A binder for this site on a bacterial 4Fe-4S ferredoxin faced a mixed chemical problem. Hydrophobic side chains lay among acidic and basic ones on a surface built from helix and strand, so a partner had to cover greasy patches without stranding the charges beside them.

Target sequence: MRTERIVLHFPKELADKPIIVNLVKKFDLDFNILKATITPDAEGVMVLEISGEDDNFLKGIEYLKDLGVSIQPLSKDVIWLEEKCVHCGYCVSYCPTKALYRNEKTLMVGFDSQKCTACGVCIEICPYNAMEMKIFV

Starting nanobody: QVQLVESGGALVQPGGSLRLSCAASGFTISNELIRWYRQAPGKEREWVAGMLIFLNLISYEDSVKGRFTISRDDARNTVYLQMNSLKPEDTAVYYCNVNIGRHYWGQGTQVTVSS

Modelled complex:
């Protein structure tokens, strides 16, 4: 059992098709919609929180990709605005995966998006607004 | 240009081990679902294992769980399939696959498990 926050980009031709409901029907995956932007003239964007067993999760992802849906982790939308960061390190102690870290040599803060789980804590606590989740801005 | 090249297939005795490689070019494996399939003579191609790196998601077909391990080397842009405790029923051509708008397949590598 895992829960993941995923950004879906889908071609406009899929906007009126029941592709997401098939995650439940075919793969026994639960989901919550965190954001959806669907326009007739552009690709659609949807942020889902998806839960299920690993085997079913992989099959569901394969299904989406076979339909032409592009998939990215929501953590790739967490951005560090370096120009706003004062390198205080406040966020480092609150980052559960150490995606935010302090460089041992320079003592400056860095961000490794590959370790990020998109929990959003750093966005809420930074007094300088140096962390954003761009899909929600 | 997207390309997948499998290697490492060989003739081995039952109980033996092999490591297959899938060298990728034209894309970065870290963002993609990489899958291993196999096809025995006269049978349909069947899924063996899959890896989606950015979710730490790895899954195996039931008959290979505990015997096969999928892994990667990001610096070489290569995915591996370590196959242990090989059985005659594992005999097949092994393929790797990626879907990035369309399916890309390698040419396959022959694994034969026979005494």

Residues are numbered sequentially along each chain, not by an antibody scheme, and every edit refers to the binder. All structures and outcomes here came from computational prediction, and none was measured in an experiment.

## Candidate 1: L57F+N99Y

L57F+N99Y was predicted to be very harmful relative to the starting design. The binder's L57, in CDR2, had nestled against target R2, D54, F57 and L58, while its N99, in CDR3, hydrogen-bonded to target K65 and D66. With aromatic rings at both positions, no reliable binding arrangement emerged. Crowding was a plausible cause, but neither edit could be blamed individually.

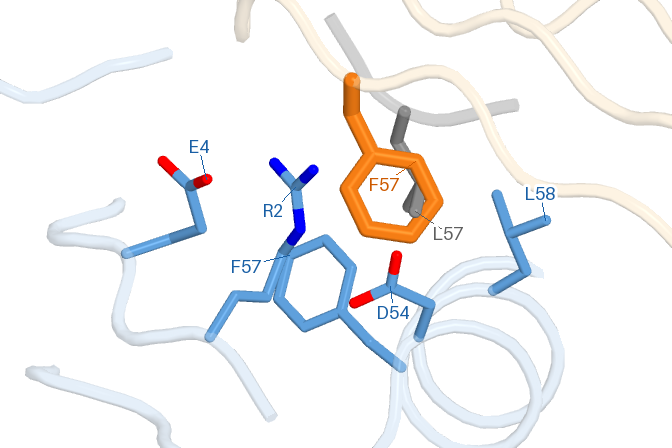
L57F beside target R2, E4, D54, F57 and L58, with the old side chain gray, the new one orange and target residues blue. These views use one predicted model apiece and draw its polar contacts as dashes; only those that persist from model to model count as bonds in the text.

## Candidate 2: R35K+L52M

With R35K+L52M, the nanobody was predicted to bind more tightly than the starting design. In CDR1, lysine kept arginine's salt bridge to target E62, and in CDR2, methionine kept leucine's contact with target I61. Binder N99 gained a hydrogen bond to target E62 and lost one to the backbone of target K65. Both edits preserved chemical character while changing shape, perhaps improving the fit, though their contributions could not be separated. The pair was carried forward.

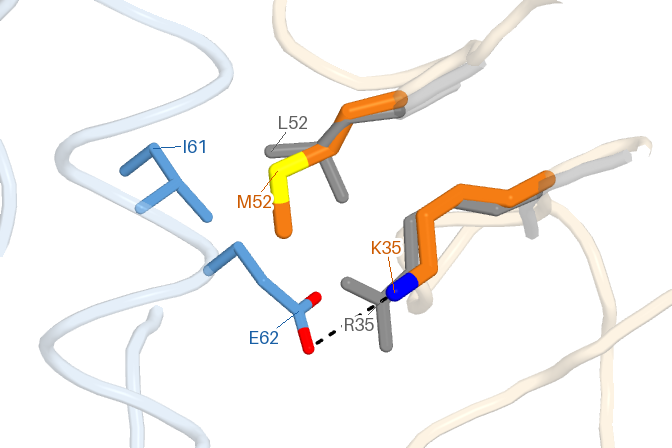
R35K+L52M with target I61 and E62.

## Candidate 3: F54M+L55Q

F54M+L55Q was predicted to bind far more weakly than the best design so far. In CDR2, the binder's F54 had rested on target Q72 and P73, and its L55 on target E4 and F57, with a backbone hydrogen bond to target R2. The edited nanobody could not be placed with confidence. Removing a ring and making its neighbour polar may have cost the loop too much hydrophobic surface.

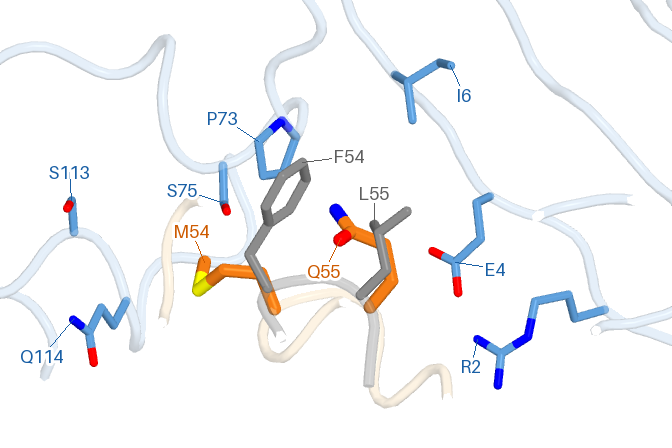
F54M+L55Q near target R2, E4, I6 and P73.

## Candidate 4: L33Y+L57F

The prediction for L33Y+L57F was also very harmful. Binder L33, in CDR1, had lain against target L58 and E62, and binder L57 had touched that same L58. Replacing both with larger rings left no trustworthy model of the complex. L57F had now appeared in both heavily penalized aromatic pairs, which cast suspicion on it without isolating it.

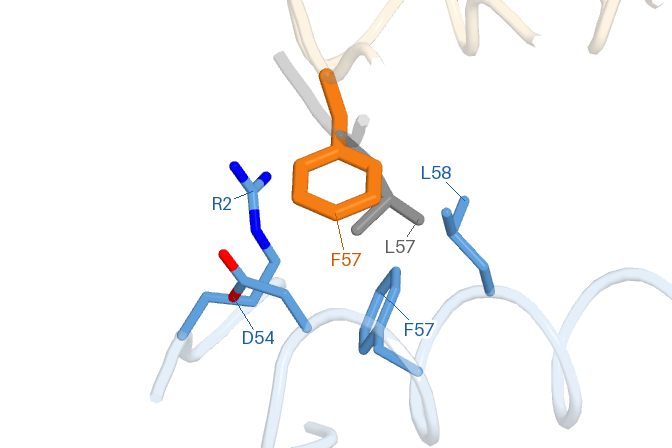
L57F beside target R2, D54, F57 and L58.

## Candidate 5: S30R

S30R was predicted to be helpful. Serine at this CDR1 position had made no consistent contact, and arginine only grazed target Q114. Elsewhere, binder L33 reached target I61 and binder F54 reached target I6, while binder N99 lost its hydrogen bond to target E62. The benefit may have come indirectly, through better seating of hydrophobic side chains. S30R joined the best design so far.

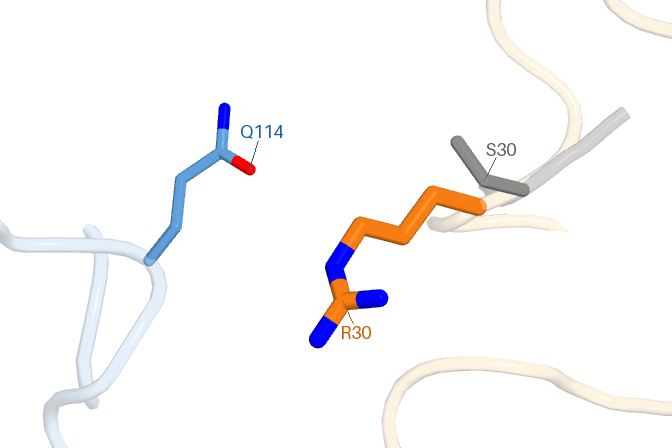
S30R and target Q114.

## Candidate 6: F54L

F54L was predicted to weaken binding. The binder's phenylalanine had spanned target I6, Q72 and P73, whereas leucine held only P73. Binder L33 also slipped off target I61, and binder N99 lost its backbone hydrogen bond to target K65. Hydrophobicity alone seemed insufficient here, since the smaller, branched side chain covered less than the flat ring had.

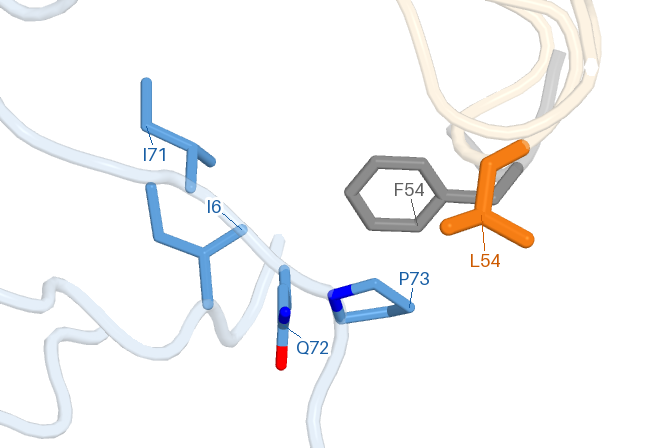
F54L among target I6, I71, Q72 and P73.

## Candidate 7: L57Q

On its own, L57Q was predicted to be strongly harmful. The binder's leucine had sat against target F57 and L58, flanked by target R2 and D54, and glutamine yielded no dependable pose. Because the two side chains are similar in size, the likely problem was polarity: an amide would give up water for little return against those hydrophobic residues.

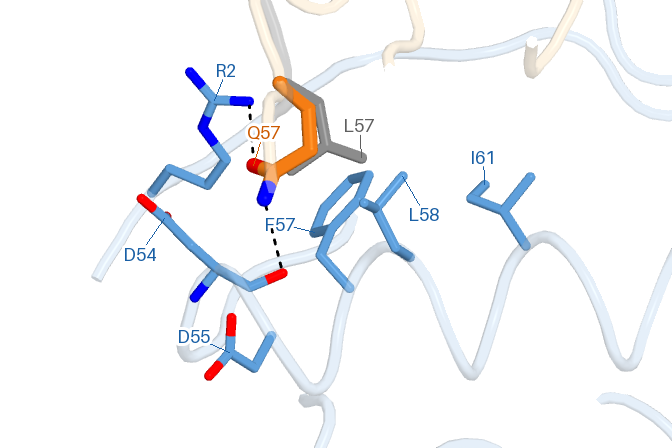
L57Q with target R2, D54, D55, F57, L58 and I61.

## Candidate 8: L55Q

A nanobody carrying L55Q was predicted to bind much more weakly. Glutamine kept the backbone hydrogen bond to target R2 and the contact with target E4, but lost target F57. Binder L33 and F54 also parted from target I61 and I6, respectively. The leucine apparently supported a wider hydrophobic patch, and its loss could have been enough to explain candidate 3.

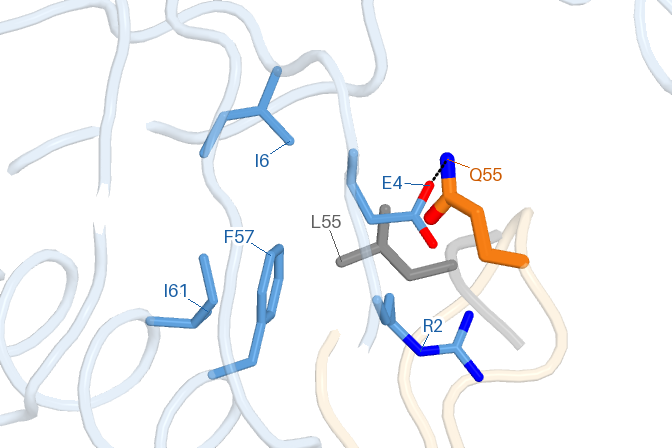
L55Q with target R2, E4, I6, F57 and I61.

## Candidate 9: L33F+S59E

L33F+S59E was predicted to do substantial harm. Binder L33 had fitted against target L58, I61 and E62, while binder S59, in CDR2, had hydrogen-bonded to target D55 and touched target L58. No credible complex was obtained after the edits. A ring might have crowded the helix, and glutamate would have brought a negative charge up to an aspartate, but either or both could have been responsible.

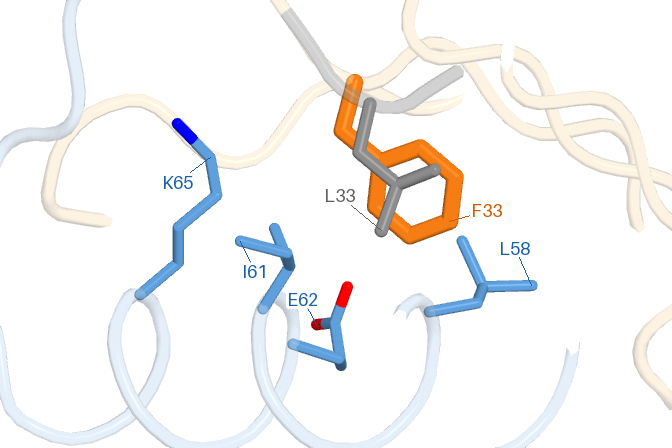
L33F facing target L58, I61, E62 and K65.

## Candidate 10: N56S

N56S was predicted to be harmless, leaving binding about the same. This CDR2 residue of the binder hydrogen-bonded to target R2 through its backbone, which serine did as readily as asparagine. That probably explained the indifference to the side chain. The best design so far retained asparagine.

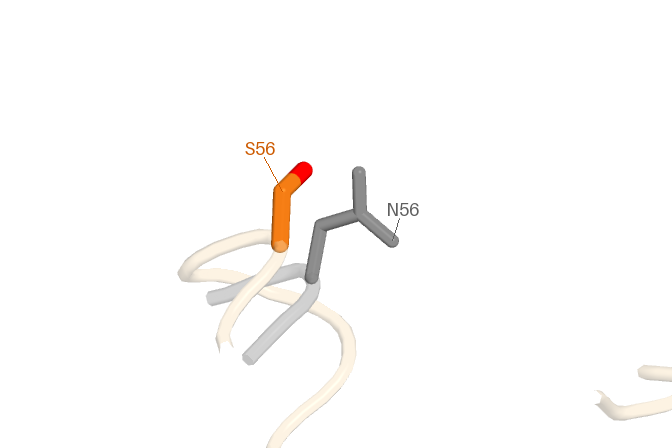
N56S, with no target residue close enough to be drawn.

## Candidate 11: I58T

Tighter binding was predicted for I58T. The binder's isoleucine, in CDR2, had only brushed target D54, and threonine lightly touched both D54 and target L58. Binder F54 gained target I71, while binder N99 stopped leaning on target K65. Threonine keeps a branched shape with more polarity, which may have suited a mostly exposed position and let the loop settle, although such faint contacts did not establish a cause. The edit was kept.

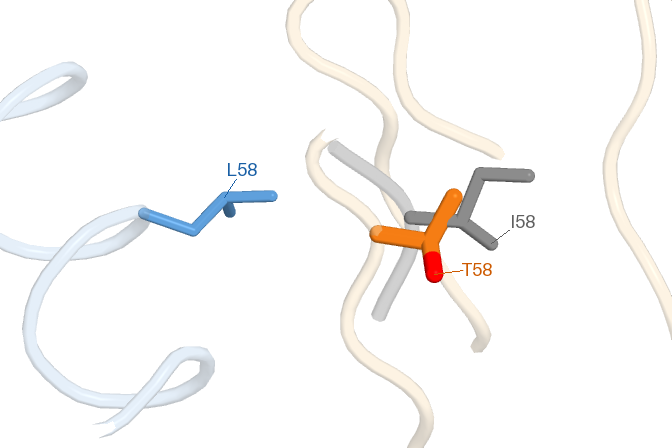
I58T and target L58.

## Candidate 12: R30P

R30P was predicted to weaken binding sharply. The binder's arginine had by now been skimming target P73, and proline made no lasting contact. Binder L33, M52 and F54 lost target I61, I71 and I6, respectively, despite gains elsewhere that included a hydrogen bond from binder H103 to target E62. Proline restricts the backbone and may have reshaped CDR1, disturbing hydrophobic contacts well beyond its own position.

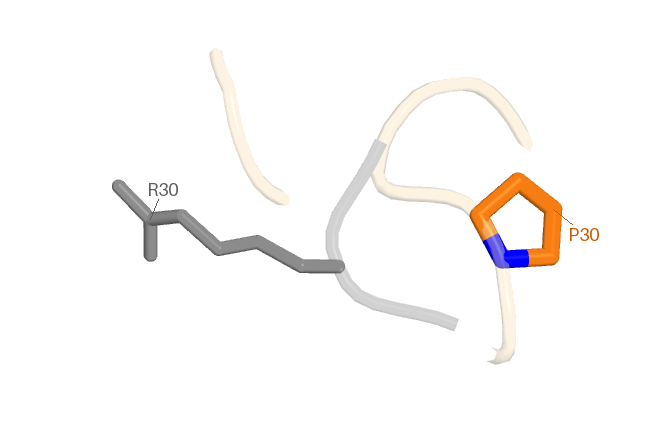
R30P, with the old binder laid onto the new pose and no target residue close enough to be drawn.

## Candidate 13: F54Y

Although it added only a hydroxyl, F54Y was predicted to be very harmful. Tyrosine stayed on target Q72 and P73 but lost the target isoleucines I6 and I71. Binder M52 also left I71, while binder N99 regained its packing against target K65. The polar tip was probably unwelcome near those isoleucines and displaced the ring.

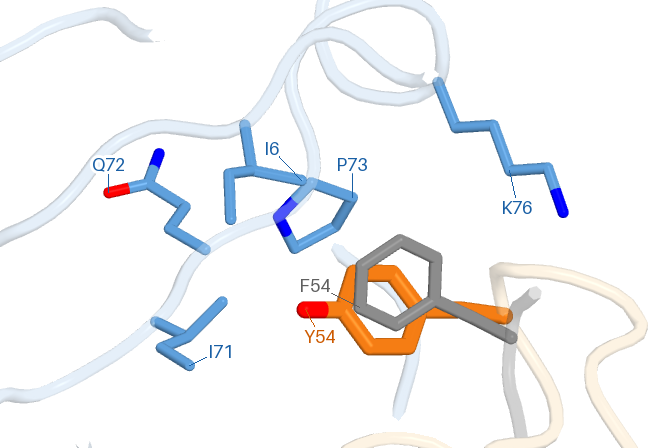
F54Y among target I6, I71, Q72, P73 and K76.

## Candidate 14: R30L

With R30L, weaker binding was predicted. Leucine exchanged arginine's faint contact with target P73 for an equally faint one with target Q114. Binder F54 lost target I71, though binder L55 recovered target F57. These small shifts did not clearly explain why arginine was preferred; a charged side chain may simply have suited the exposed rim better.

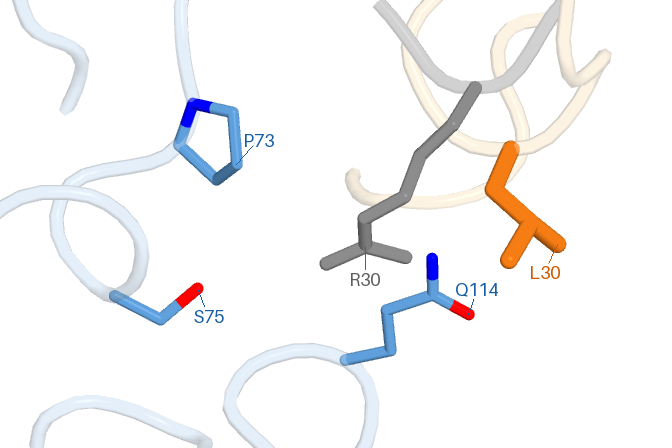
R30L near target P73, S75 and Q114.

## Candidate 15: R30Y+N31Q

R30Y+N31Q was predicted to be harmful. In CDR1, tyrosine skimmed target P73 much as arginine had. Binder N31 had made a backbone hydrogen bond to target K65, whereas glutamine lay against target P73 instead, and framework W47 of the binder picked up target L58. Losing either the hydrogen bond or the arginine might have outweighed the added contacts.

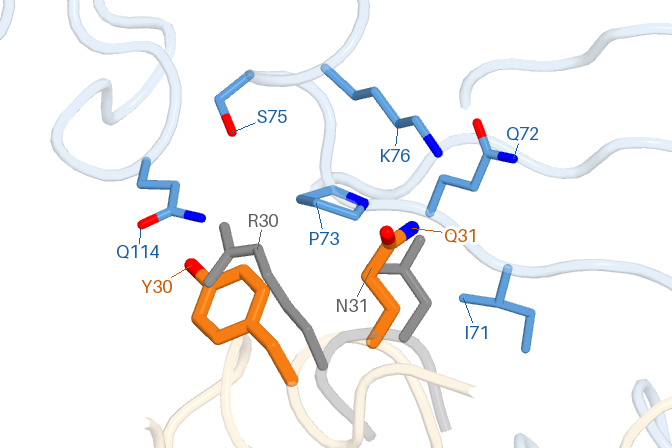
R30Y+N31Q near target I71, Q72, P73 and Q114.

## Candidate 16: F54G

The F54G nanobody was predicted to bind more weakly. Without the ring, contacts with target I6, I71 and Q72 vanished, only a trace remained at P73, and binder M52 lost I71. Binder N31, L33 and L55 found target Q72, K65 and P73, respectively. This partial compensation may explain why removing the ring cost less than adding a hydroxyl to it.

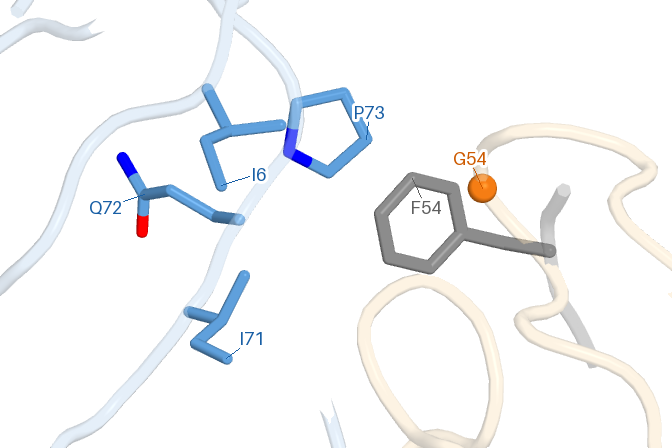
F54G with target I6, I71, Q72 and P73.

## The overall best design

Candidate 11, carrying S30R+R35K+L52M+I58T, was the best overall. It was predicted to bind far more tightly than the starting design, although its modelled interface was only moderately confident.

Final sequence: QVQLVESGGALVQPGGSLRLSCAASGFTIRNELIKWYRQAPGKEREWVAGMMIFLNLTSYEDSVKGRFTISRDDARNTVYLQMNSLKPEDTAVYYCNVNIGRHYWGQGTQVTVSS

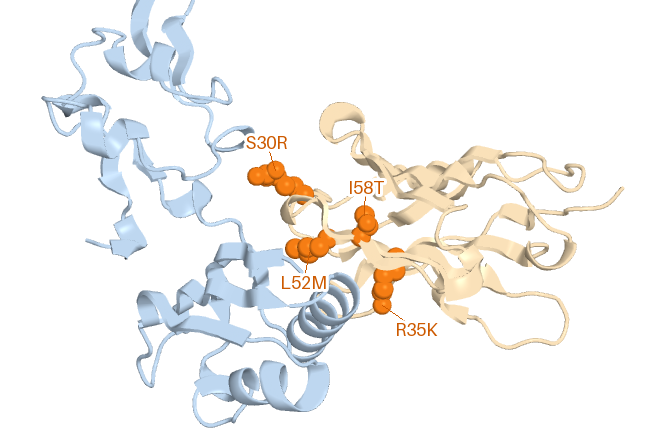
The final complex, with the target pale blue, the binder pale orange and side chains that differ from the start as orange spheres.

## What the target wanted

The predictions favored a hydrophobic centre supplied largely by CDR2. Binder position 54 did best with phenylalanine, spread across target I6, I71, Q72 and P73. Leucine was preferred to glutamine at binder 55, beside target E4 and I6, and at binder 57, against target F57 and L58. Binder L33 and M52 completed the patch around target I61.

Polar partners surrounded this centre: binder K35 for target E62, binder E32 for target K65, binder N99 for target D66, and binder S59 and framework K65 for target D55. The backbone of binder residues 55 and 56 held target R2, and position 56 accepted either asparagine or serine. At the rim, the predictions favored arginine at binder 30 and threonine at binder 58, despite their scant direct contact.

The clearest things to avoid were polar groups on binder side chains 54, 55 and 57, a smaller side chain at 54, and proline or leucine at 30. Aromatic rings at binder 33, 57 and 99 and glutamate at 59 also looked unfavorable, but the evidence against them came only from paired edits.